Mutations in an antibody Fv modelled against a Streptococcus suis DUF1310 protein

The starting design is an antibody Fv that sits on its target, a DUF1310 family protein from Streptococcus suis, mainly through heavy-chain CDR-H3 and light-chain CDR-L1. All structures and binding outcomes here are predictions, with no experimental measurement behind them.

Target sequence: MRKIVEEQLKYLDNEALSEEGLIKTYEIDDSSIIHSPMGGISFNIFLNSDRKLRVVFELEKDSNTGKIEYSGGGYSSEVKKLVGEINND

Starting design: VH: QVQLVQSGAEVKKPGSSVKVSCKASGGTLSNYAVSWVRQAPGQGLEWMGGIIFISGTANYAQKFQGRVTITADESTSTAYMELSSLRSEDTAVYYCARSPVHRTIFGFLIDAKLDIWGQGTTVTVSS VL: QSALTQPASVSASPGQSITISCTGTSSGVRRLRFVSWYQQHPGKAPKLLIFDVNKRPSGVSHRFSGSKSGNTASLTISGLQAEDEADYYCASARGENDIVFGTGTKVTVL

Structure prediction before any mutation:
């Protein structure tokens, strides 16, 4: 799970989780974890120790490989503003 | 092995249009974007625009906005680039190239990893 | 769109090392993303040398390496050989959907 989260954060900010990045840290909200009967999982994370920087992850089992993979999610407006700055907006 | 095969060279008059095709063989483009990159004689590489195959979404460099149209036919694994209102400055080699598309929390993201290039199509615009 | 800035030319003798810079601009690409490098011999399509700043595709010599510091990426060619004489381009993603190339560098092997 952490590998998928970190991959997604680096797509958003390729310097994520470093001093040069705008995304510096993340925390998984363990209380938000929901398992589906089909082997999927949903959970929240918070960026930079800021509960306003919330990202929702939805992971699903790939029928071909049997691996859990990123399938979607959501994000707060504060995350959108942060990523706009990262993407040279 | 995936290859990108482009349509043949073209000679055009100013004011006309050209449409170049780019077909993948040996694989599909469903997880990729196709970019169009041109190179005028003695000049560098210039990105014109690209298309995400799975969504059909095209994006264009500002310089070409309004003159270029990029389309894709997923069933034949073929991308097309049409450039209108041709001028002598449009004389160039036109390349297609693919890059990975990543699924992110904000949608699709085009990587700058252009790993496979077409052979190039020479377009000459002269009067 | 703005191009990434590269030196116009670099030359060195066989066996030497060279470094080619690639710098974004405040009006164009302020943060380099997914940096890649391409080699182009005359009359040929470009060939991918480096992706994601410092990763080599299979089949690319270990003499090619990449790095990034701030808004400047670098390609280093060690042990320069005659076949390395070519044009070199960097590229970066811009936003979600755009790609921006560098101005290009002609490498001459003396």
């Amino acid at each position: 799970m952490r590998k998928i989260v970190e991959e997604q954060l680096k797509y958003l900010d390729n310097e994520a989780l470093s001093e040069e990045g705008l995304i510096k840290t993340y925390e998984i909200d363990d209380s938000s974890i929901i398992h589906s009967p089909m082997g999927g999982i949903s959970f929240n994370i918070f960026l930079n120790s800021d509960r306003k920087l919330r990202v929702v992850f939805e992971l699903e089992k790939d029928s071909n490989t049997g691996k859990i993979e990123y399938s979607g999610g959501g994000y707060s407006s504060e995350v959108k503003k942060l990523v706009g700055e990262i993407n040279n907006d | 092995q995936v290859q990108l095969v482009q349509s043949g060279a073209e000679v055009k008059k100013p004011g006309s249009s050209v449409k170049v095709s780019c077909k993948a063989s040996g694989g599909t483009l469903s997880n990729y974007a196709v970019s169009w990159v041109r190179q005028a004689p003695g000049q560098g590489l210039e990105w014109m625009g690209g298309i995400i195959f799975i969504s059909g979404t095209a994006n264009y460099a500002q310089k070409f906005q309004g003159r270029v149209t990029i389309t894709a036919d997923e069933s034949t694994s073929t991308a097309y680039m049409e450039l209108s209102s041709l001028r002598s400055e449009d004389t160039a080699v036109y390349y297609c190239a693919r890059s990975p598309v990543h699924r992110t929390i904000f949608g699709f993201l085009i990587d700058a990893k252009l790993d496979i290039w077409g052979q190039g199509t020479t377009v000459t615009v002269s009067s | 769109q703005s191009a990434l800035t590269q030196p116009a030319s670099v030359s060195a003798s066989p066996g030497q090392s060279i470094t080619i810079s690639c710098t974004g601009t405040s009006s164009g690409v302020r943060r380099l993303r997914f940096v890649s490098w391409y080699q182009q011999h005359p009359g040929k399509a470009p060939k991918l040398l480096i992706f994601d700043v410092n990763k080599r595709p299979s089949g690319v010599s270990h003499r090619f390496s990449g790095s990034k510091s701030g808004n400047t990426a670098s390609l280093t060619i060690s042990g320069l050989q005659a076949e390395d004489e070519a044009d070199y381009y960097c590229a970066s993603a811009r936003g979600e959907n755009d790609i921006v190339f560098g101005t290009g560098t002609k490498v001459t092997v003396l």

Numbering runs sequentially along each chain and follows no antibody scheme. Heavy-chain Ile105 and Phe106 lie against a largely hydrophobic patch of helix and strand that includes the target's Leu12, Val55, Tyr70, Tyr75 and Val83. Several binder side chains surround the target's Tyr11. Light-chain arginines meet a more polar region, comprising the target's Asp13, Glu15, Asn87 and Asn88. Each mutant is compared with its parent, the best design up to that point.

1. Is phenylalanine in place of light-chain Arg30 predicted to raise, lower or preserve binding? It lowers it. The arginine lies against the target's Asn88 and hydrogen-bonds to it through the backbone, while the ring rests on Asp89 instead. An uncharged aromatic group is probably a poorer partner for this acidic end of the target.

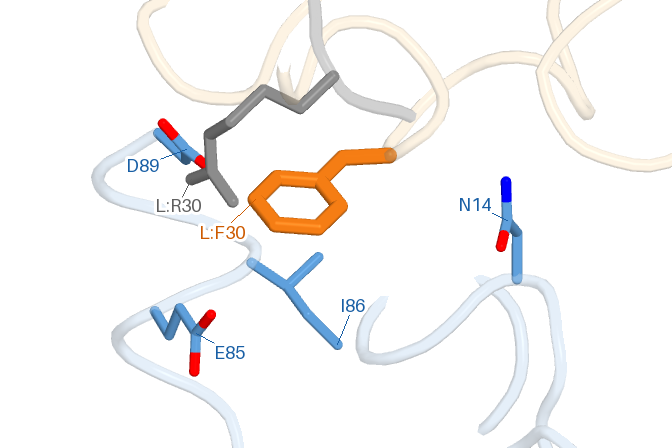
Phenylalanine in place of light-chain Arg30 near the target's Ile86 and Asp89, with the parent laid onto the mutant's pose, the old side chain gray, the new one orange and target residues blue. In every panel, a dashed line is a polar contact in that particular model; the text goes by what most predictions agree on, which may be fewer bonds.

2. If we put leucine in place of heavy-chain His102, do we lose predicted affinity? No, it is about the same. Both side chains lean on the target's Tyr11, which suggests that a nonpolar surface can stand in for the histidine ring. With no clear gain, histidine stays.

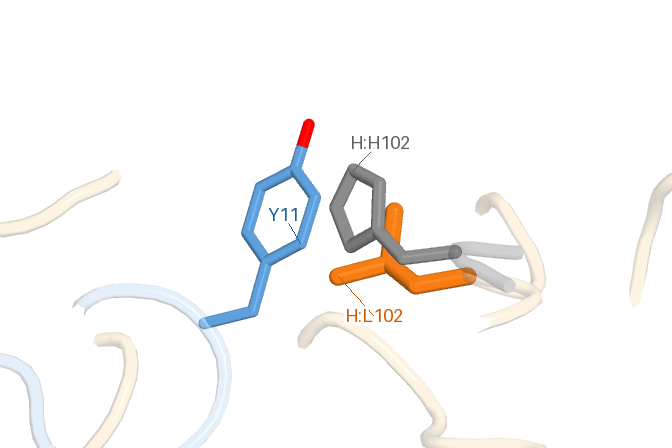
Leucine in place of heavy-chain His102, beside the target's Tyr11.

3. With valine in place of heavy-chain Ile105, would the modelled grip loosen? No, it stays much the same. The shorter side chain gives up the target's Leu12 but keeps Val55 and Tyr70, touches Phe57 and adds a backbone hydrogen bond to Gln8. These exchanges seem to balance, and the parent is retained.

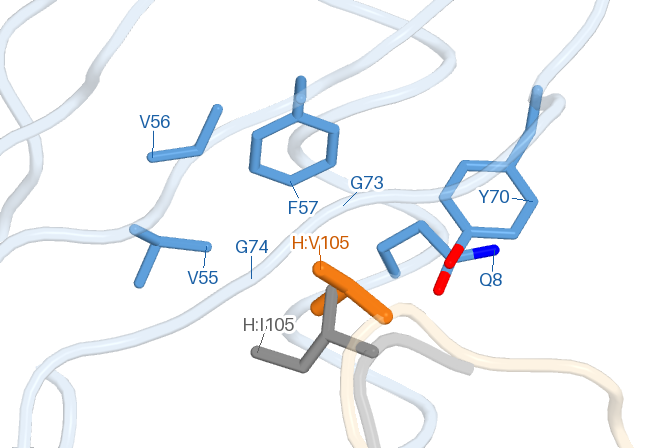
Valine in place of heavy-chain Ile105, among the target's Gln8, Val55, Phe57 and Tyr70.

4. Would glutamine in place of heavy-chain Arg103 be expected to raise or lower binding? Lower it, most likely. The arginine lies along the target's Tyr70, and its backbone bonds to Gln8. The mutant has no reliable pose, so one can only infer that arginine's length or charge helps it sit against the aromatic ring.

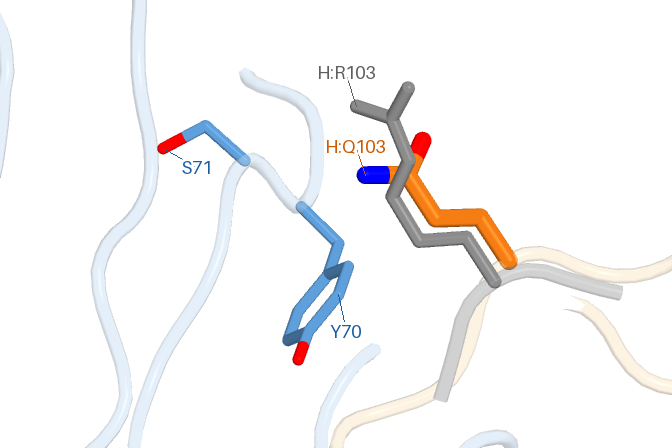
Glutamine in place of heavy-chain Arg103, near the target's Tyr70 and Ser71.

5. Does alanine in place of light-chain Gly28 raise, lower or preserve computed binding? It roughly preserves it. Glycine only grazes the target's Asn88, and alanine makes no consistent contact. Backbone hydrogen bonds from other light-chain residues to the target's Asn87 and Asn88 disappear at little apparent cost. The mutation is not kept.

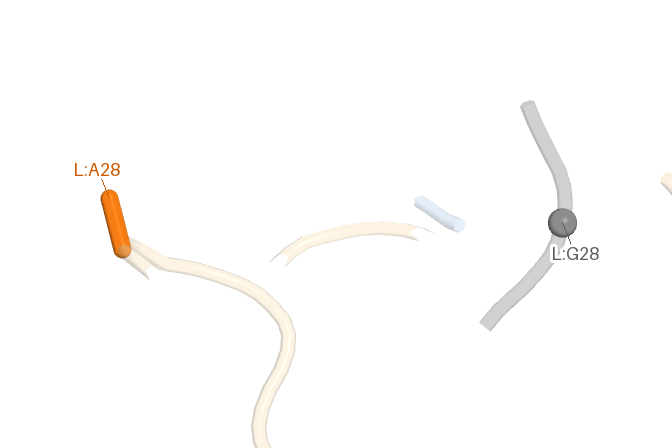
Alanine in place of light-chain Gly28, with the parent laid onto the mutant's pose and no target residue near enough to draw.

6. Do we lose predicted affinity with glutamine in place of heavy-chain Ile105? Yes, it falls. Isoleucine nestles among the target's Leu12, Val55 and Tyr70, whereas the mutant cannot be placed with confidence. Burying a polar amide among these greasy surfaces is probably costly.

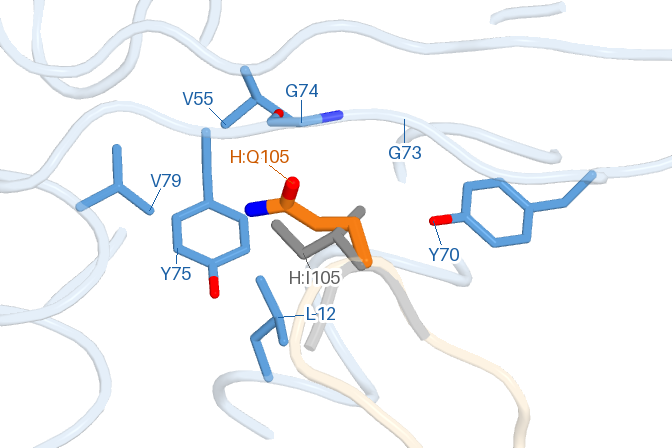
Glutamine in place of heavy-chain Ile105, laid onto the parent's pose near the target's Leu12, Val55 and Tyr70.

7. Would the model lose grip with lysine in place of light-chain Arg30? No, its grip is about the same. Lysine still touches the target's Asn88, although the backbone hydrogen bond goes. Set beside the phenylalanine mutant, this suggests that a flexible, positive side chain matters more than that bond. Arginine remains.

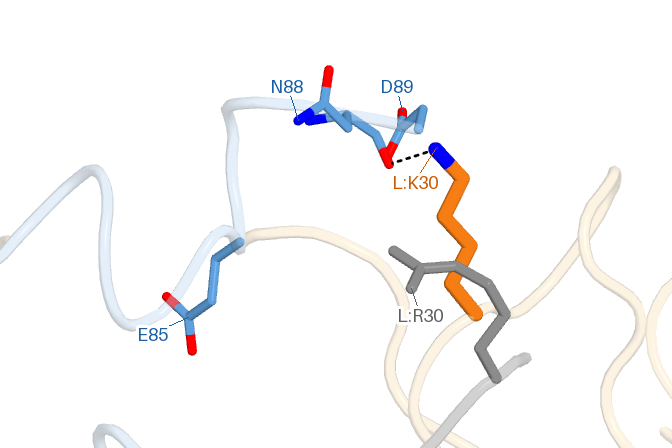
Lysine in place of light-chain Arg30, near the target's Glu85, Asn88 and Asp89.

8. Should proline in place of heavy-chain Ile105 be expected to raise or lower binding? Lower it, and sharply. Isoleucine's hydrophobic contacts and backbone bond to the target's Tyr70 give way to an uncertain pose. Proline is nonpolar, but its ring constrains the backbone and may keep the loop from fitting against the target's strands.

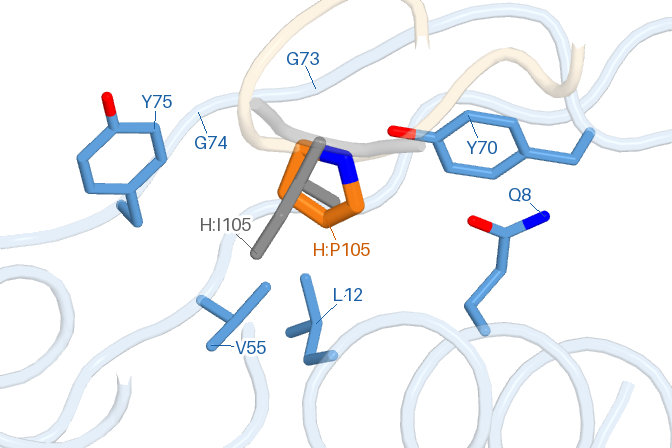
Proline in place of heavy-chain Ile105, near the target's Leu12, Val55, Tyr70 and Tyr75.

9. Is asparagine in place of light-chain Arg33 predicted to raise, lower or preserve binding? It lowers it. Arginine spans two parts of the target, hydrogen-bonding to the backbone of Tyr11 and to Asn87. Asparagine merely brushes the stretch from Tyr11 to Asn14 and is probably too short to form that bridge.

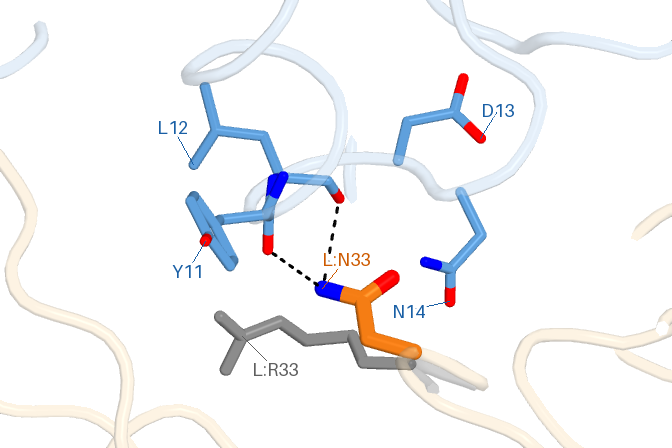
Asparagine in place of light-chain Arg33 beside the target's Tyr11 through Asn14, with the parent laid onto the mutant's pose.

10. If we put phenylalanine in place of heavy-chain Leu109, does computed affinity drop? No, it is more or less kept. Leucine rests on the target's Tyr11, while the ring only skims Tyr11, Leu12 and Asn87. The added bulk seems to find no snug site, and leucine stays.

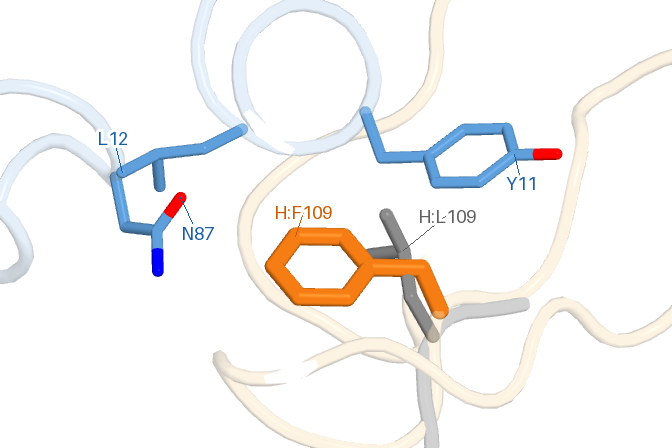
Phenylalanine in place of heavy-chain Leu109, near the target's Tyr11, Leu12 and Asn87.

11. With tyrosine in place of heavy-chain Thr104, would the predicted grip loosen? No, it would tighten. Threonine touches only the target's Tyr11, but tyrosine covers Leu12 as well, plausibly burying more of that helix. Light-chain Arg94 also meets the target's Asp89, while light-chain contacts with Asn88 are lost. This mutant becomes the parent.

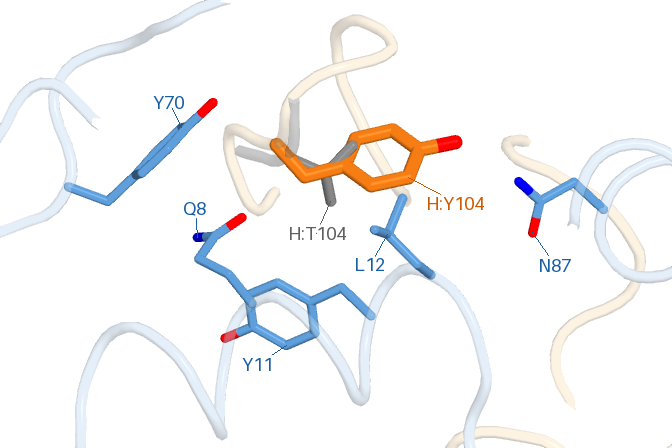
Tyrosine in place of heavy-chain Thr104, near the target's Tyr11, Leu12 and Asn87.

12. Would aspartate in place of heavy-chain Tyr104 be expected to raise or lower binding? Lower it, by a wide margin. The ring that covers the target's Tyr11 and Leu12 is gone, and no dependable pose emerges. A short, charged side chain likely suits this nonpolar surface badly.

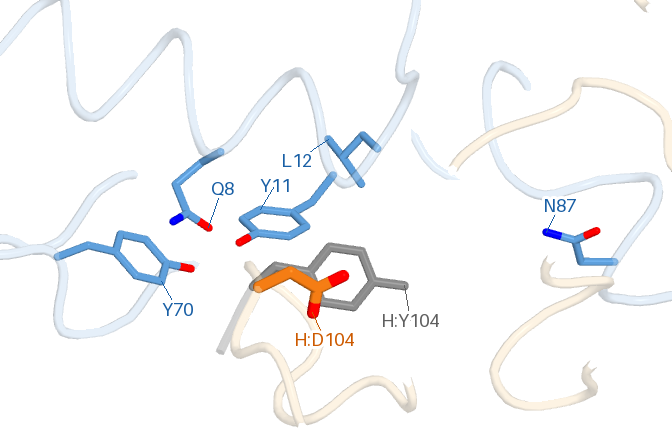
Aspartate in place of heavy-chain Tyr104, near the target's Tyr11, Leu12 and Asn87.

13. Does tryptophan in place of heavy-chain Phe106 raise, lower or preserve modelled binding? It lowers it greatly. Tryptophan keeps phenylalanine's contacts with the target's Leu12, Tyr75, Lys80 and Val83, loses Val79 and adds a hydrogen bond to Tyr75. These contacts do not explain so large a fall, though the bigger ring may fit awkwardly.

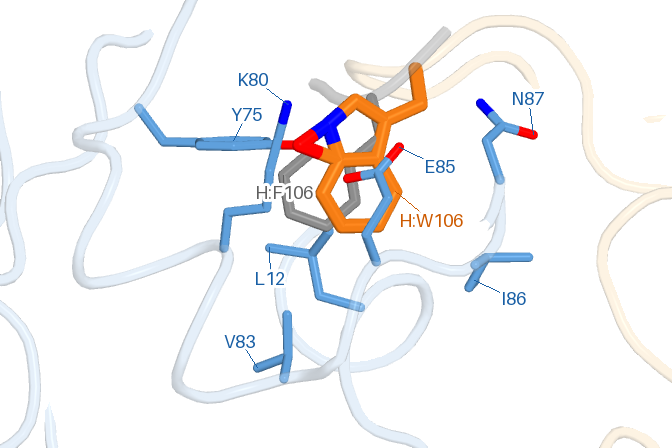
Tryptophan in place of heavy-chain Phe106, among the target's Leu12, Tyr75, Lys80 and Val83.

14. Do we lose predicted affinity with leucine in place of heavy-chain Ile105? No, we gain it. Like isoleucine in this parent, leucine touches the target's Leu12, Val55 and Tyr75, but it trades Tyr70, backbone bond included, for Gly74. Branching farther from the backbone may let it settle better against the strand, where glycine leaves room. Leucine is carried forward alongside heavy-chain Tyr104.

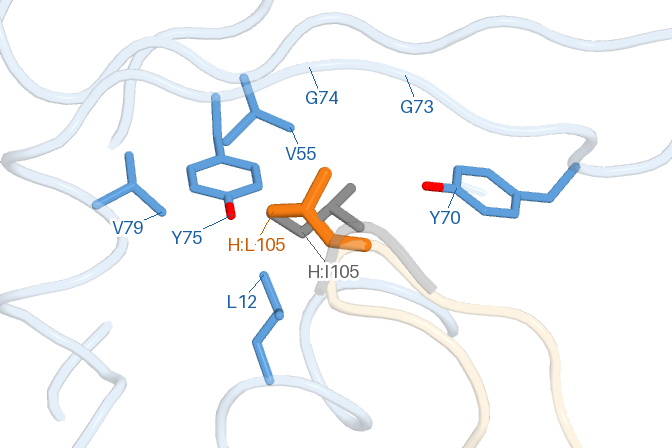
Leucine in place of heavy-chain Ile105, among the target's Leu12, Val55, Gly74 and Tyr75.

15. Would arginine in place of light-chain Glu96 loosen the computed grip? No, it would tighten it. Glutamate hardly reaches the target's Asn87, whereas arginine lies against it. Hydrogen bonds also return from heavy-chain Leu105 to the target's Tyr70 and from light-chain Arg33 to the backbone of the target's Tyr11. Reversing the charge near the target's acidic tail may help, although no new salt bridge appears. The mutation joins the parent.

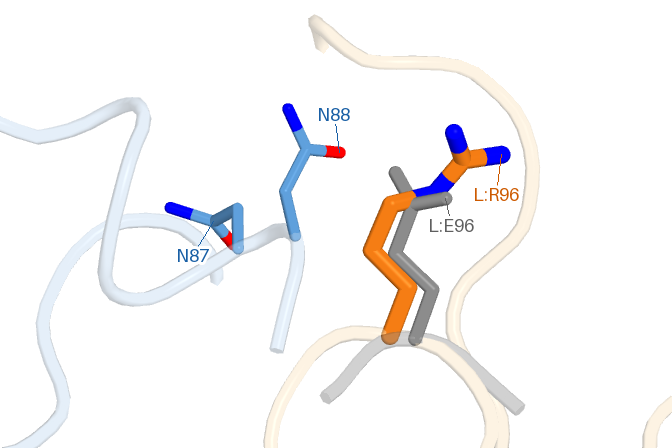
Arginine in place of light-chain Glu96, beside the target's Asn87 and Asn88.

16. Would serine in place of heavy-chain Tyr104 be expected to raise or lower binding? Lower it, and steeply. In this parent, tyrosine contacts the target's Tyr11 and Leu12 and also touches and hydrogen-bonds to Asn87. Serine retains only Tyr11, and extra contacts from heavy-chain Leu105 do not compensate. A hydroxyl seems insufficient without the ring's area and reach.

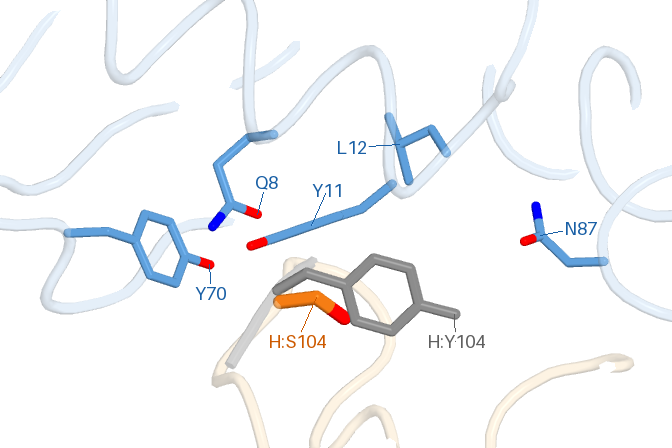
Serine in place of heavy-chain Tyr104, near the target's Tyr11, Leu12 and Asn87.

17. Is leucine in place of heavy-chain Phe106 predicted to raise, lower or preserve binding? It lowers it. Phenylalanine now touches the target's Leu12, Tyr75, Val83 and Asn87, and leucine keeps all but Val83. It is suitably hydrophobic but probably fills the space less completely.

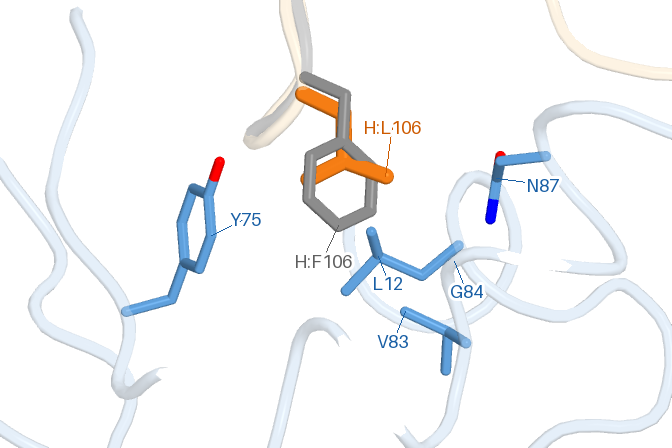
Leucine in place of heavy-chain Phe106, among the target's Leu12, Tyr75, Val83 and Asn87.

18. If we put glutamine in place of heavy-chain Phe106, do we lose predicted affinity? Yes, it falls heavily. The ring no longer sits among the target's Leu12, Tyr75 and Val83, and the mutant's placement is unreliable. Since leucine costs less, polarity probably adds a penalty beyond the loss of the ring.

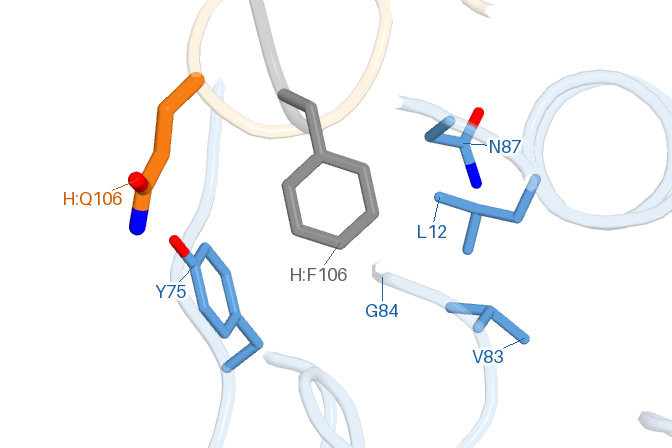
Glutamine in place of heavy-chain Phe106, laid onto the parent's pose near the target's Leu12, Tyr75 and Val83.

The best design overall is mutant 15, which carries heavy-chain Tyr104 and Leu105 and light-chain Arg96. It is predicted to bind far better than the starting design, and its modelled interface is of moderate confidence.

Final design: VH: QVQLVQSGAEVKKPGSSVKVSCKASGGTLSNYAVSWVRQAPGQGLEWMGGIIFISGTANYAQKFQGRVTITADESTSTAYMELSSLRSEDTAVYYCARSPVHRYLFGFLIDAKLDIWGQGTTVTVSS VL: QSALTQPASVSASPGQSITISCTGTSSGVRRLRFVSWYQQHPGKAPKLLIFDVNKRPSGVSHRFSGSKSGNTASLTISGLQAEDEADYYCASARGRNDIVFGTGTKVTVL

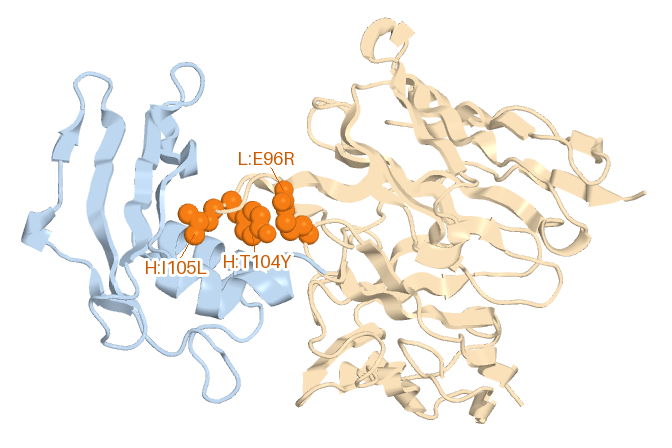
The whole final complex, with the target pale blue, the binder pale orange and the side chains that differ from the start as orange spheres.

Against this target, the predictions favor a closely fitted hydrophobic tip on CDR-H3. Heavy-chain position 104 does best with tyrosine, which covers the target's Tyr11 and Leu12 and reaches Asn87. Heavy-chain position 105 favors an aliphatic side chain against the target's Val55 and neighboring strand, with leucine ahead of isoleucine and valine. Heavy-chain position 106 favors phenylalanine among the target's Leu12, Tyr75 and Val83, over both the larger tryptophan and the smaller leucine.

Around that tip, the predictions favor long, positive side chains: heavy-chain Arg103 along the target's Tyr70, light-chain Arg33 and Arg96 at its Asn87, and arginine or lysine at light-chain position 30. Heavy-chain positions 102 and 109 and light-chain position 28 tolerate the one mutation tried at each. The changes predicted to cost binding are aspartate or serine at heavy-chain 104, proline at 105, glutamine at 105 or 106, resizing the ring at 106, and neutral replacements for the arginines at heavy-chain 103 and light-chain 30 and 33.